Antibody Fv mutations against a Marinitoga ArsR/SmtB transcription factor

The starting design is an antibody Fv that sits across helix, loop and strand residues of an ArsR/SmtB family transcription factor from Marinitoga, using both VH and VL. All structures here, and every gain, loss or lack of change, are computed rather than measured. Residues are numbered sequentially along each chain, not by an antibody scheme.

Target: MKNLLYKWGDIIFEKDVEKLANVFSVLGSPIRIKILSLLLERPYCVNHISKSLNISQPLASQHLKSLKENGFVICERDAQRIRYKISSEEFKEFLNKLISEIKKLEVIK

Starting design: VH: EVQLQQSGAELVKPGASVKLSCTASGFTISKHSMHWVKQRPEQGLEWIGRIFPGSGYKKYDPKFQGKATITADTSSNSAYLQLSSLTSEDTAVYYCSRLSPDSDMAYWGQGTLVTVSA VL: DIQMTQSPSSLSASLGGKVTITCKASQDIYDELAWYQHKPGKGPRLLIHYADKLQPGIPSRFSGSGSGRDYSFSISNLEPEDIATYYCLQYLGGNTFGGGTKLEIK

VH F52 lies against target L40 and E41, VH S33 and R50 make polar contacts with E41, and VH K31 pairs with target E93. Target R42 sits between the chains, forming salt bridges with VH D104 and VL E32. VL Y30, E32 and L92 cover the helix carrying target N47, H48 and K51, while VL D31, Y50 and K53 meet the strand residues R81, R83 and D78, respectively.

In the first step, VH S55T, computed binding goes up. The CDR-H2 serine only grazes target I99 and K103, whereas threonine rests against I99 and makes a backbone hydrogen bond with K103. Its extra methyl group probably suits the nonpolar isoleucine. This variant becomes the current lead.

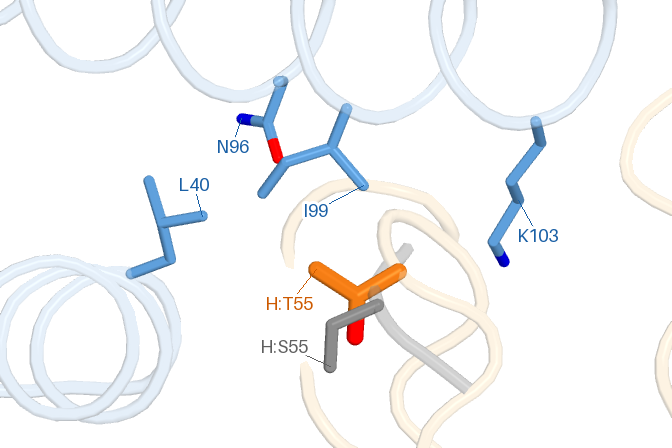
VH S55T near target I99 and K103, with the old side chain in gray, the new one in orange and target residues in blue. Dashes in these pictures mark polar contacts in a single prediction; some don't hold up in repeat predictions, and the text doesn't count them.

With VH K31S/D102G, the modelled interface deteriorates sharply, and the Fv can no longer be placed reliably. In the current lead, VH K31 in CDR-H1 forms a salt bridge with target E93, and VH D102 in CDR-H3 lies against target R42. Either lost side chain could be responsible, as could the flexibility of glycine. Neither mutation is kept.

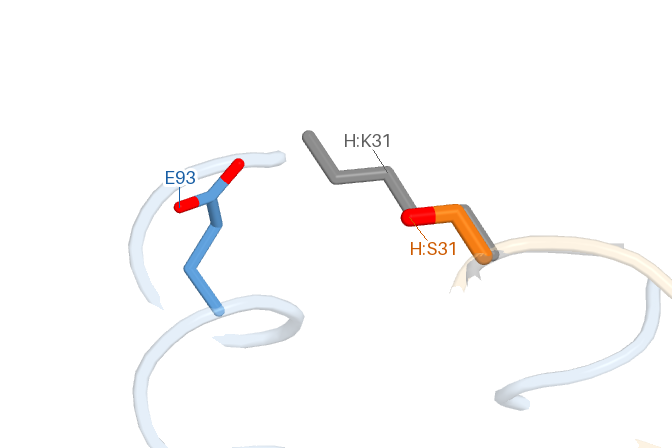
VH K31S beside target E93, with the variant superimposed on the earlier design's pose.

VL L92F is predicted to be beneficial. The CDR-L3 leucine contacts target H48 and K51; phenylalanine covers N47 as well and retains the backbone hydrogen bond to H48. The broader ring seems to fit this helix face, even though VL I2 loses contact with K51 and VL Y91 loses its backbone bond to H48. The mutation joins the current lead.

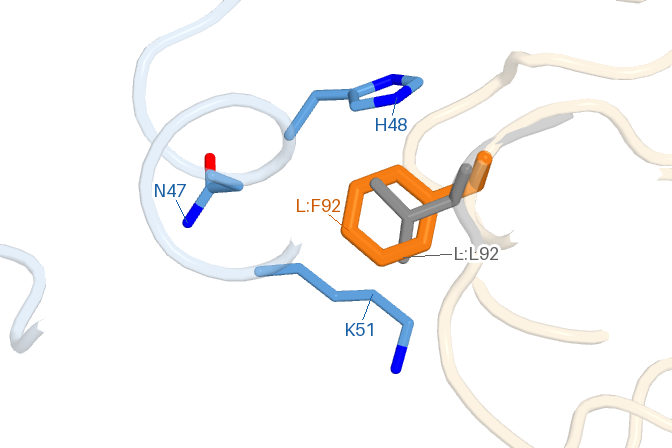
VL L92F with target N47, H48 and K51.

The modelled interaction gets weaker with VH F52Y/VL G93L. The CDR-H2 tyrosine stays against target L40 and E41 and adds a hydrogen bond to N96. In CDR-L3, a glancing contact of glycine with target K51 gives way to one of leucine with S52, and VL E32 lets go of target H48. That loss may outweigh the new bond, and the pair is dropped.

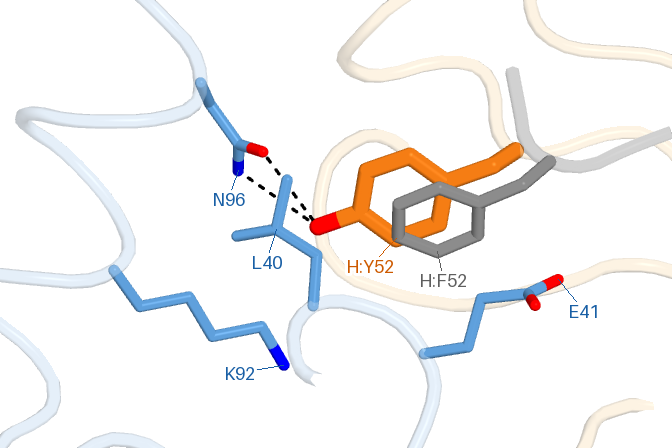
VH F52Y with target L40, E41, K92 and N96.

For VL G93L alone, computed binding goes down. Leucine now presses against target K51, but VL E32 again loses H48, and VL Y50 loses its hydrogen bond to target R42. A bulky residue here appears to disturb neighbouring contacts, which could also explain the previous step. Glycine stays.

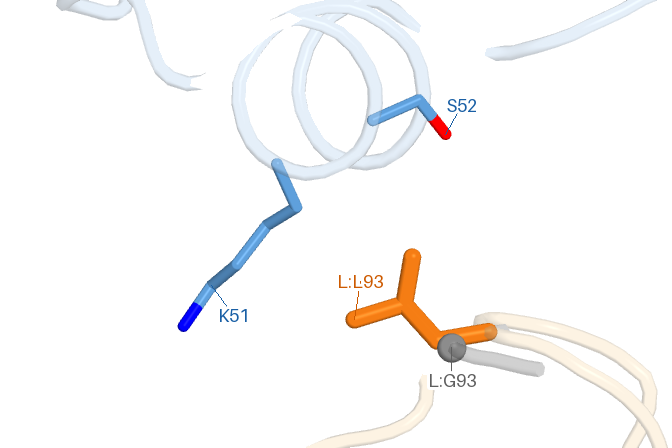
VL G93L beside target K51 and S52.

VH T55S/VL E32D is predicted to be strongly deleterious. The restored serine makes a backbone hydrogen bond with target K103. In CDR-L1, aspartate keeps the salt bridge to target R42 and adds one to R83, but gives up the glutamate's hydrogen bond and packing with H48; the VL Y50 bond to R42 also goes. The shorter acid probably cannot span R42 and H48, although undoing the favorable threonine may share the blame. The current lead stands.

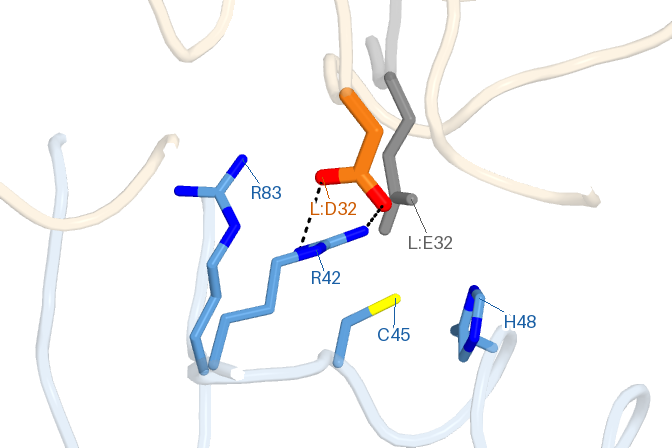
VL E32D among target R42, H48 and R83.

The next step, VL Y50W, is predicted to be neutral. The CDR-L2 tyrosine hydrogen bonds to target R42 and lies against R83. Tryptophan trades the R42 bond for packing and a backbone hydrogen bond with R81. VL D52 gains a salt bridge to R81, but VL K53 comes close to that same positive charge. These changes seem to cancel, and tyrosine is retained.

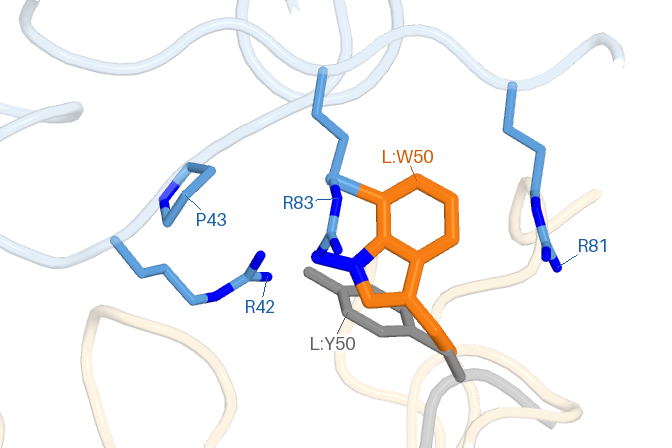
VL Y50W with target R42, R81 and R83.

With VL Y50Q, the modelled interface deteriorates. Glutamine loses the bond to target R42 and only brushes D78 and R83. Since tryptophan is tolerated, the likely need is an aromatic face to lie against arginine. The mutation is discarded.

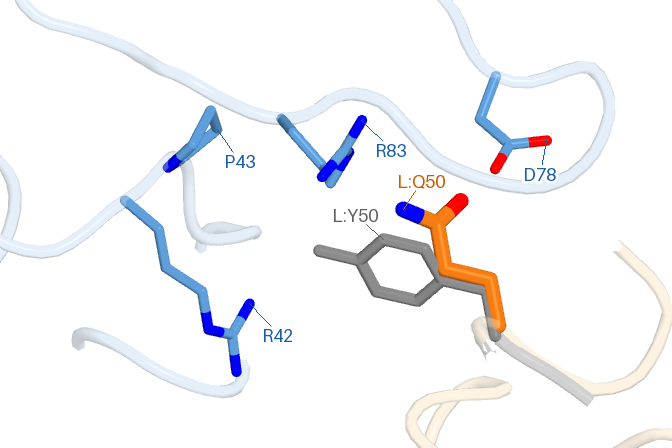
VL Y50Q near target R42, D78 and R83.

Computed binding goes down steeply for VL Y50F/K53S. Phenylalanine still rests against target R83 but has no hydroxyl for R42, and serine, also in CDR-L2, loses the lysine's salt bridge and packing with target D78. Both polar links vanish with nothing in exchange, and their separate costs are unknown. Neither mutation is carried forward.

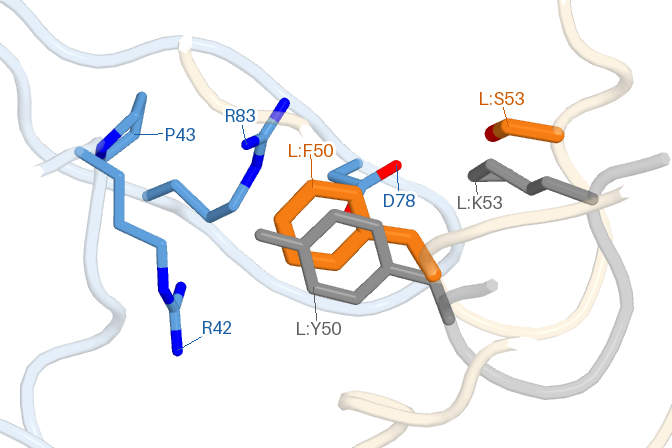
VL Y50F/K53S with target R42, D78 and R83.

VL E32Y is predicted to be highly deleterious, leaving no dependable model of the complex. Glutamate links target R42 and H48, whereas tyrosine is uncharged and much bulkier. Together with the aspartate variant, this suggests that both charge and length matter here. Glutamate remains.

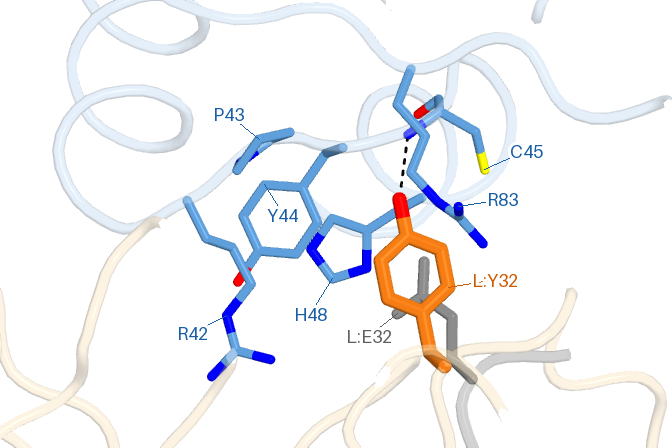
VL E32Y with target R42, H48 and nearby residues.

The modelled interaction gets much weaker with VH Y57L/VL Y30D, and the placement of the Fv is again uncertain. Beforehand, VH Y57 in CDR-H2 just skims target E41, and VL Y30 in CDR-L1 rests against target N47. These modest contacts do not explain so large a drop. The pair is set aside.

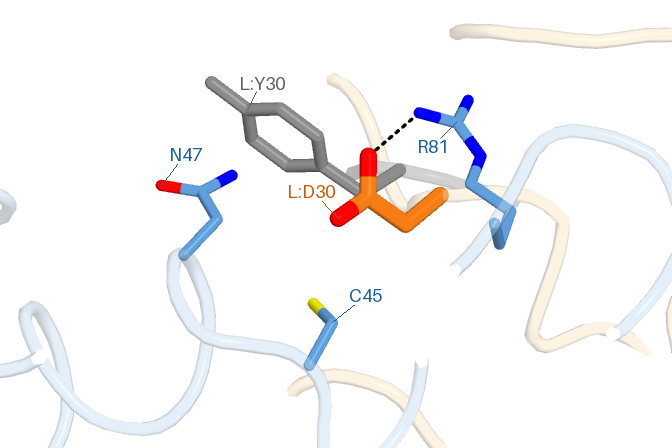
VL Y30D near target C45, N47 and R81.

With VH F52Y/L99T, the modelled interface improves. Tyrosine again adds contact and a hydrogen bond with target N96 while staying against L40 and E41. In CDR-H3, leucine has no stable target contact and threonine only grazes E41. Elsewhere, VH P101 gains packing with target P43 and a backbone hydrogen bond with R83, and VH K31 gains a backbone bond with target K92. The smaller threonine may let CDR-H3 settle closer, but neither mutation can be credited alone. Both enter the current lead.

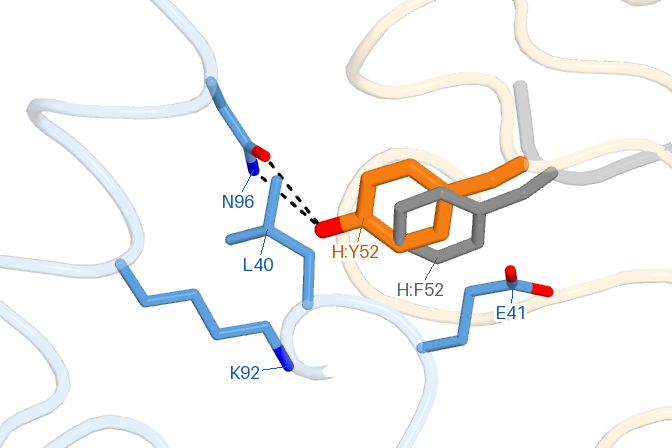
VH F52Y beside target L40, E41 and N96.

Computed binding goes down with VH K31Y. Tyrosine reaches target N96 but forfeits the lysine's salt bridge to E93 and backbone bond with K92. VH P101 also loses target P43 and R83, and VH D102 loses its salt bridge to R83. A positive charge facing E93 seems to help seat VH, consistent with the earlier serine variant, and lysine is kept.

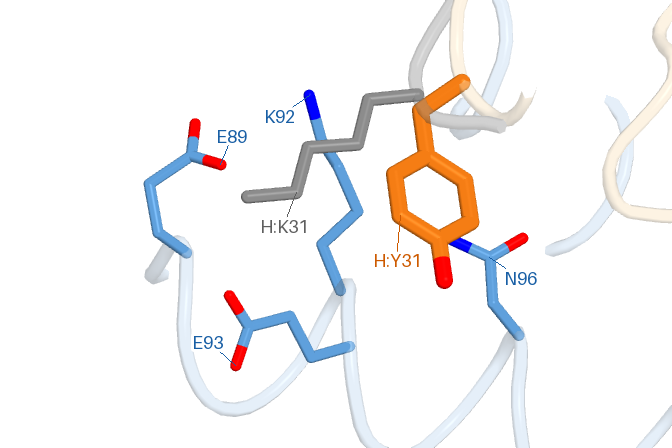
VH K31Y with target K92, E93 and N96.

VH Y52H is predicted to be deleterious. Histidine makes only faint contact with target L40, E41 and N96 and loses the N96 hydrogen bond. The VH R50 salt bridge to E41 goes too, as do the contacts of VH K31 with target K92 and VH P101 with P43. The smaller, more polar ring probably cannot fill this site, so tyrosine stays.

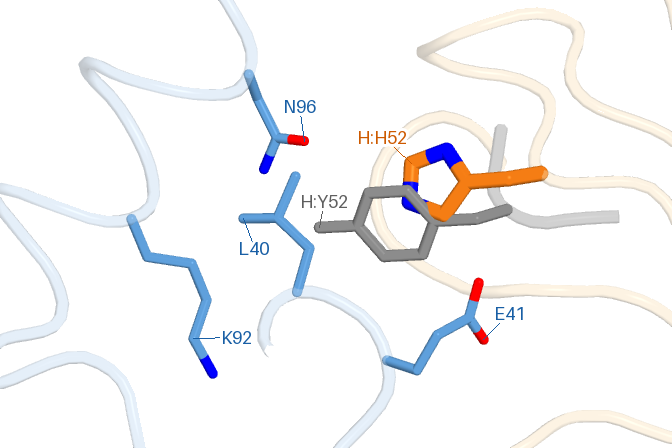
VH Y52H with target L40, E41 and N96.

For VH T99I/VL D31N, the modelled interface deteriorates severely. Isoleucine lies against target R42, while VH D104 loses its salt bridge to that arginine, VH P101 leaves target P43 and VH D102 approaches the like-charged target E76. In CDR-L1, asparagine still touches target R81 but cannot form the aspartate's salt bridge. Crowding in CDR-H3 and the lost charge are both plausible causes. The current lead is unchanged.

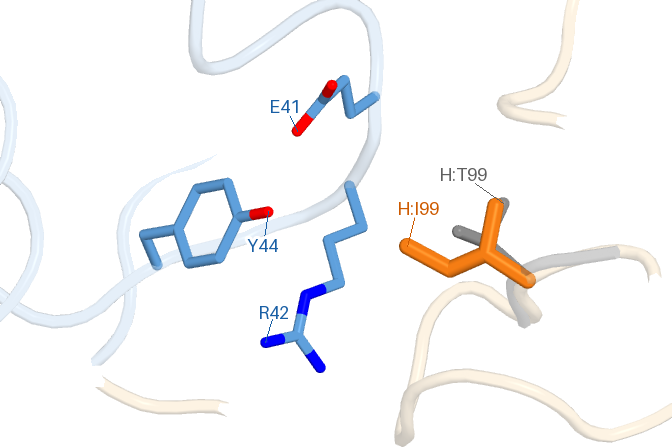
VH T99I near target E41, R42 and Y44.

The modelled interaction gets stronger with VL Y30D/Y91T. Aspartate keeps the contact with target N47 and adds a hydrogen bond to it. In CDR-L3, tyrosine's packing against target R42 gives way to threonine's light contact with R42 and H48, and VL Q27 gains a hydrogen bond to target K51. The new polar bonds may account for the gain, though neither mutation is isolated. The earlier drop with Y30D may therefore reflect VH Y57L or the different background. This pair becomes part of the current lead.

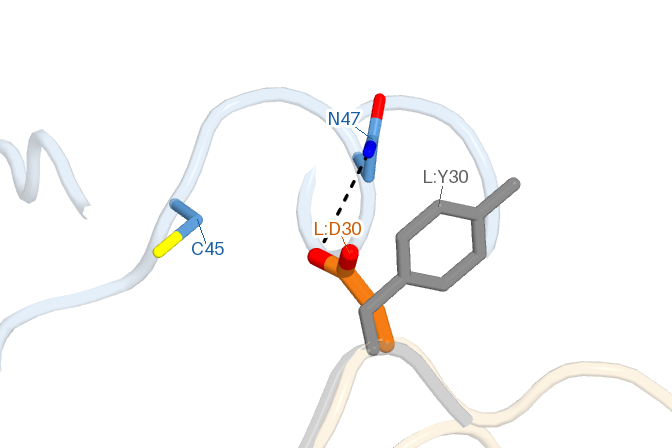
VL Y30D beside target C45 and N47.

With VH Y52F/VL D31G, computed binding goes down markedly. Phenylalanine holds target L40 and E41 but loses N96, and glycine loses the salt bridge to target R81. The links from VH K31 to target K92 and VH D102 to R83 also disappear. Both variants lacking VL D31 fare much worse in the predictions, which hints that its charge matters, but each carries a second mutation. This one is not retained.

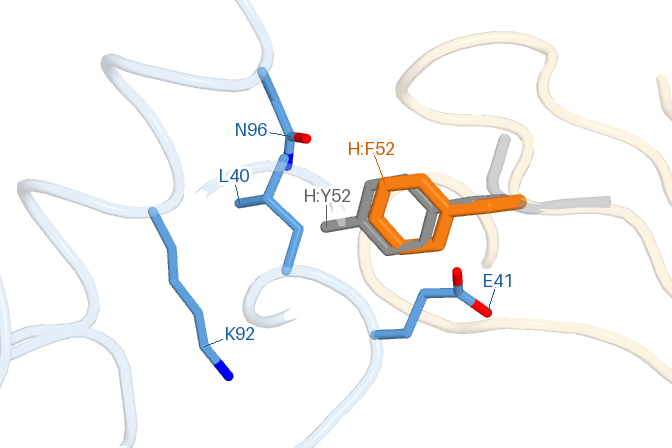
VH Y52F with target L40, E41, K92 and N96.

VL F92Q is predicted to be deleterious. Glutamine hydrogen bonds to target H48 but gives up the ring's packing across N47, H48 and K51, and VL E32 loses its hold on H48. New hydrogen bonds from VL Y50 to target R83 and VL T91 to R42 apparently do not compensate. This fits a preference for a broad nonpolar side chain, and phenylalanine stays.

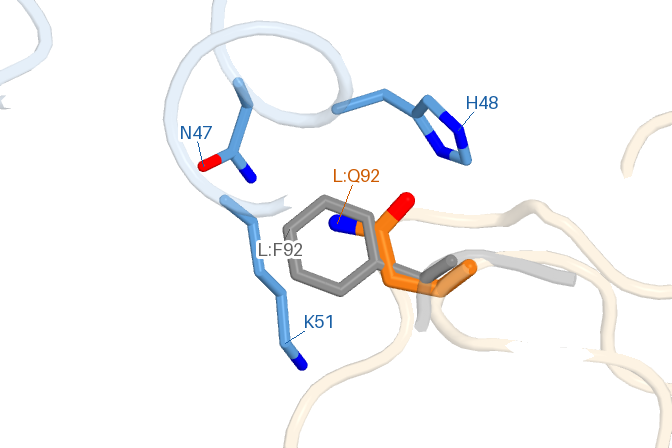
VL F92Q with target N47, H48 and K51.

The best design overall carries VH F52Y/S55T/L99T and VL Y30D/Y91T/L92F. Its computed binding is far above that of the starting design, and its interface is modelled with confidence.

Final design: VH: EVQLQQSGAELVKPGASVKLSCTASGFTISKHSMHWVKQRPEQGLEWIGRIYPGTGYKKYDPKFQGKATITADTSSNSAYLQLSSLTSEDTAVYYCSRTSPDSDMAYWGQGTLVTVSA VL: DIQMTQSPSSLSASLGGKVTITCKASQDIDDELAWYQHKPGKGPRLLIHYADKLQPGIPSRFSGSGSGRDYSFSISNLEPEDIATYYCLQTFGGNTFGGGTKLEIK

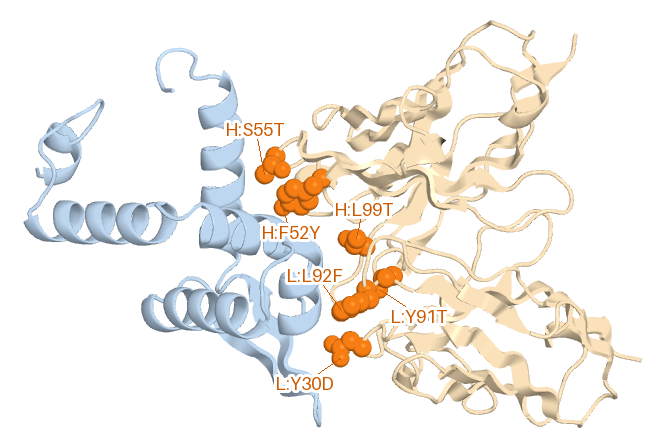
The whole final complex, with the target in pale blue, the binder in pale orange and side chains that differ from the start as orange spheres.

Against this target, the predictions favor complementary charges around a few well-fitted rings. Target R42 is held by VH D104 and VL E32, with the glutamate also reaching H48. Target R81 and R83 take the acids VL D31 and VH D102, plus tyrosine or tryptophan at VL 50, while target E41 and E93 take the bases VH R50 and K31. Tyrosine at VH 52 spans target L40, E41 and N96, threonine at VH 55 suits I99, and phenylalanine at VL 92 covers N47, H48 and K51. Threonines at VH 99 and VL 91 and aspartate at VL 30 are favored within the pairs tested. The predictions argue against removing the charge at VH 31 or VL 31, shortening or enlarging VL E32, adding bulk at VL G93, and replacing the rings at VH 52, VL 50 or VL 92 with smaller polar side chains.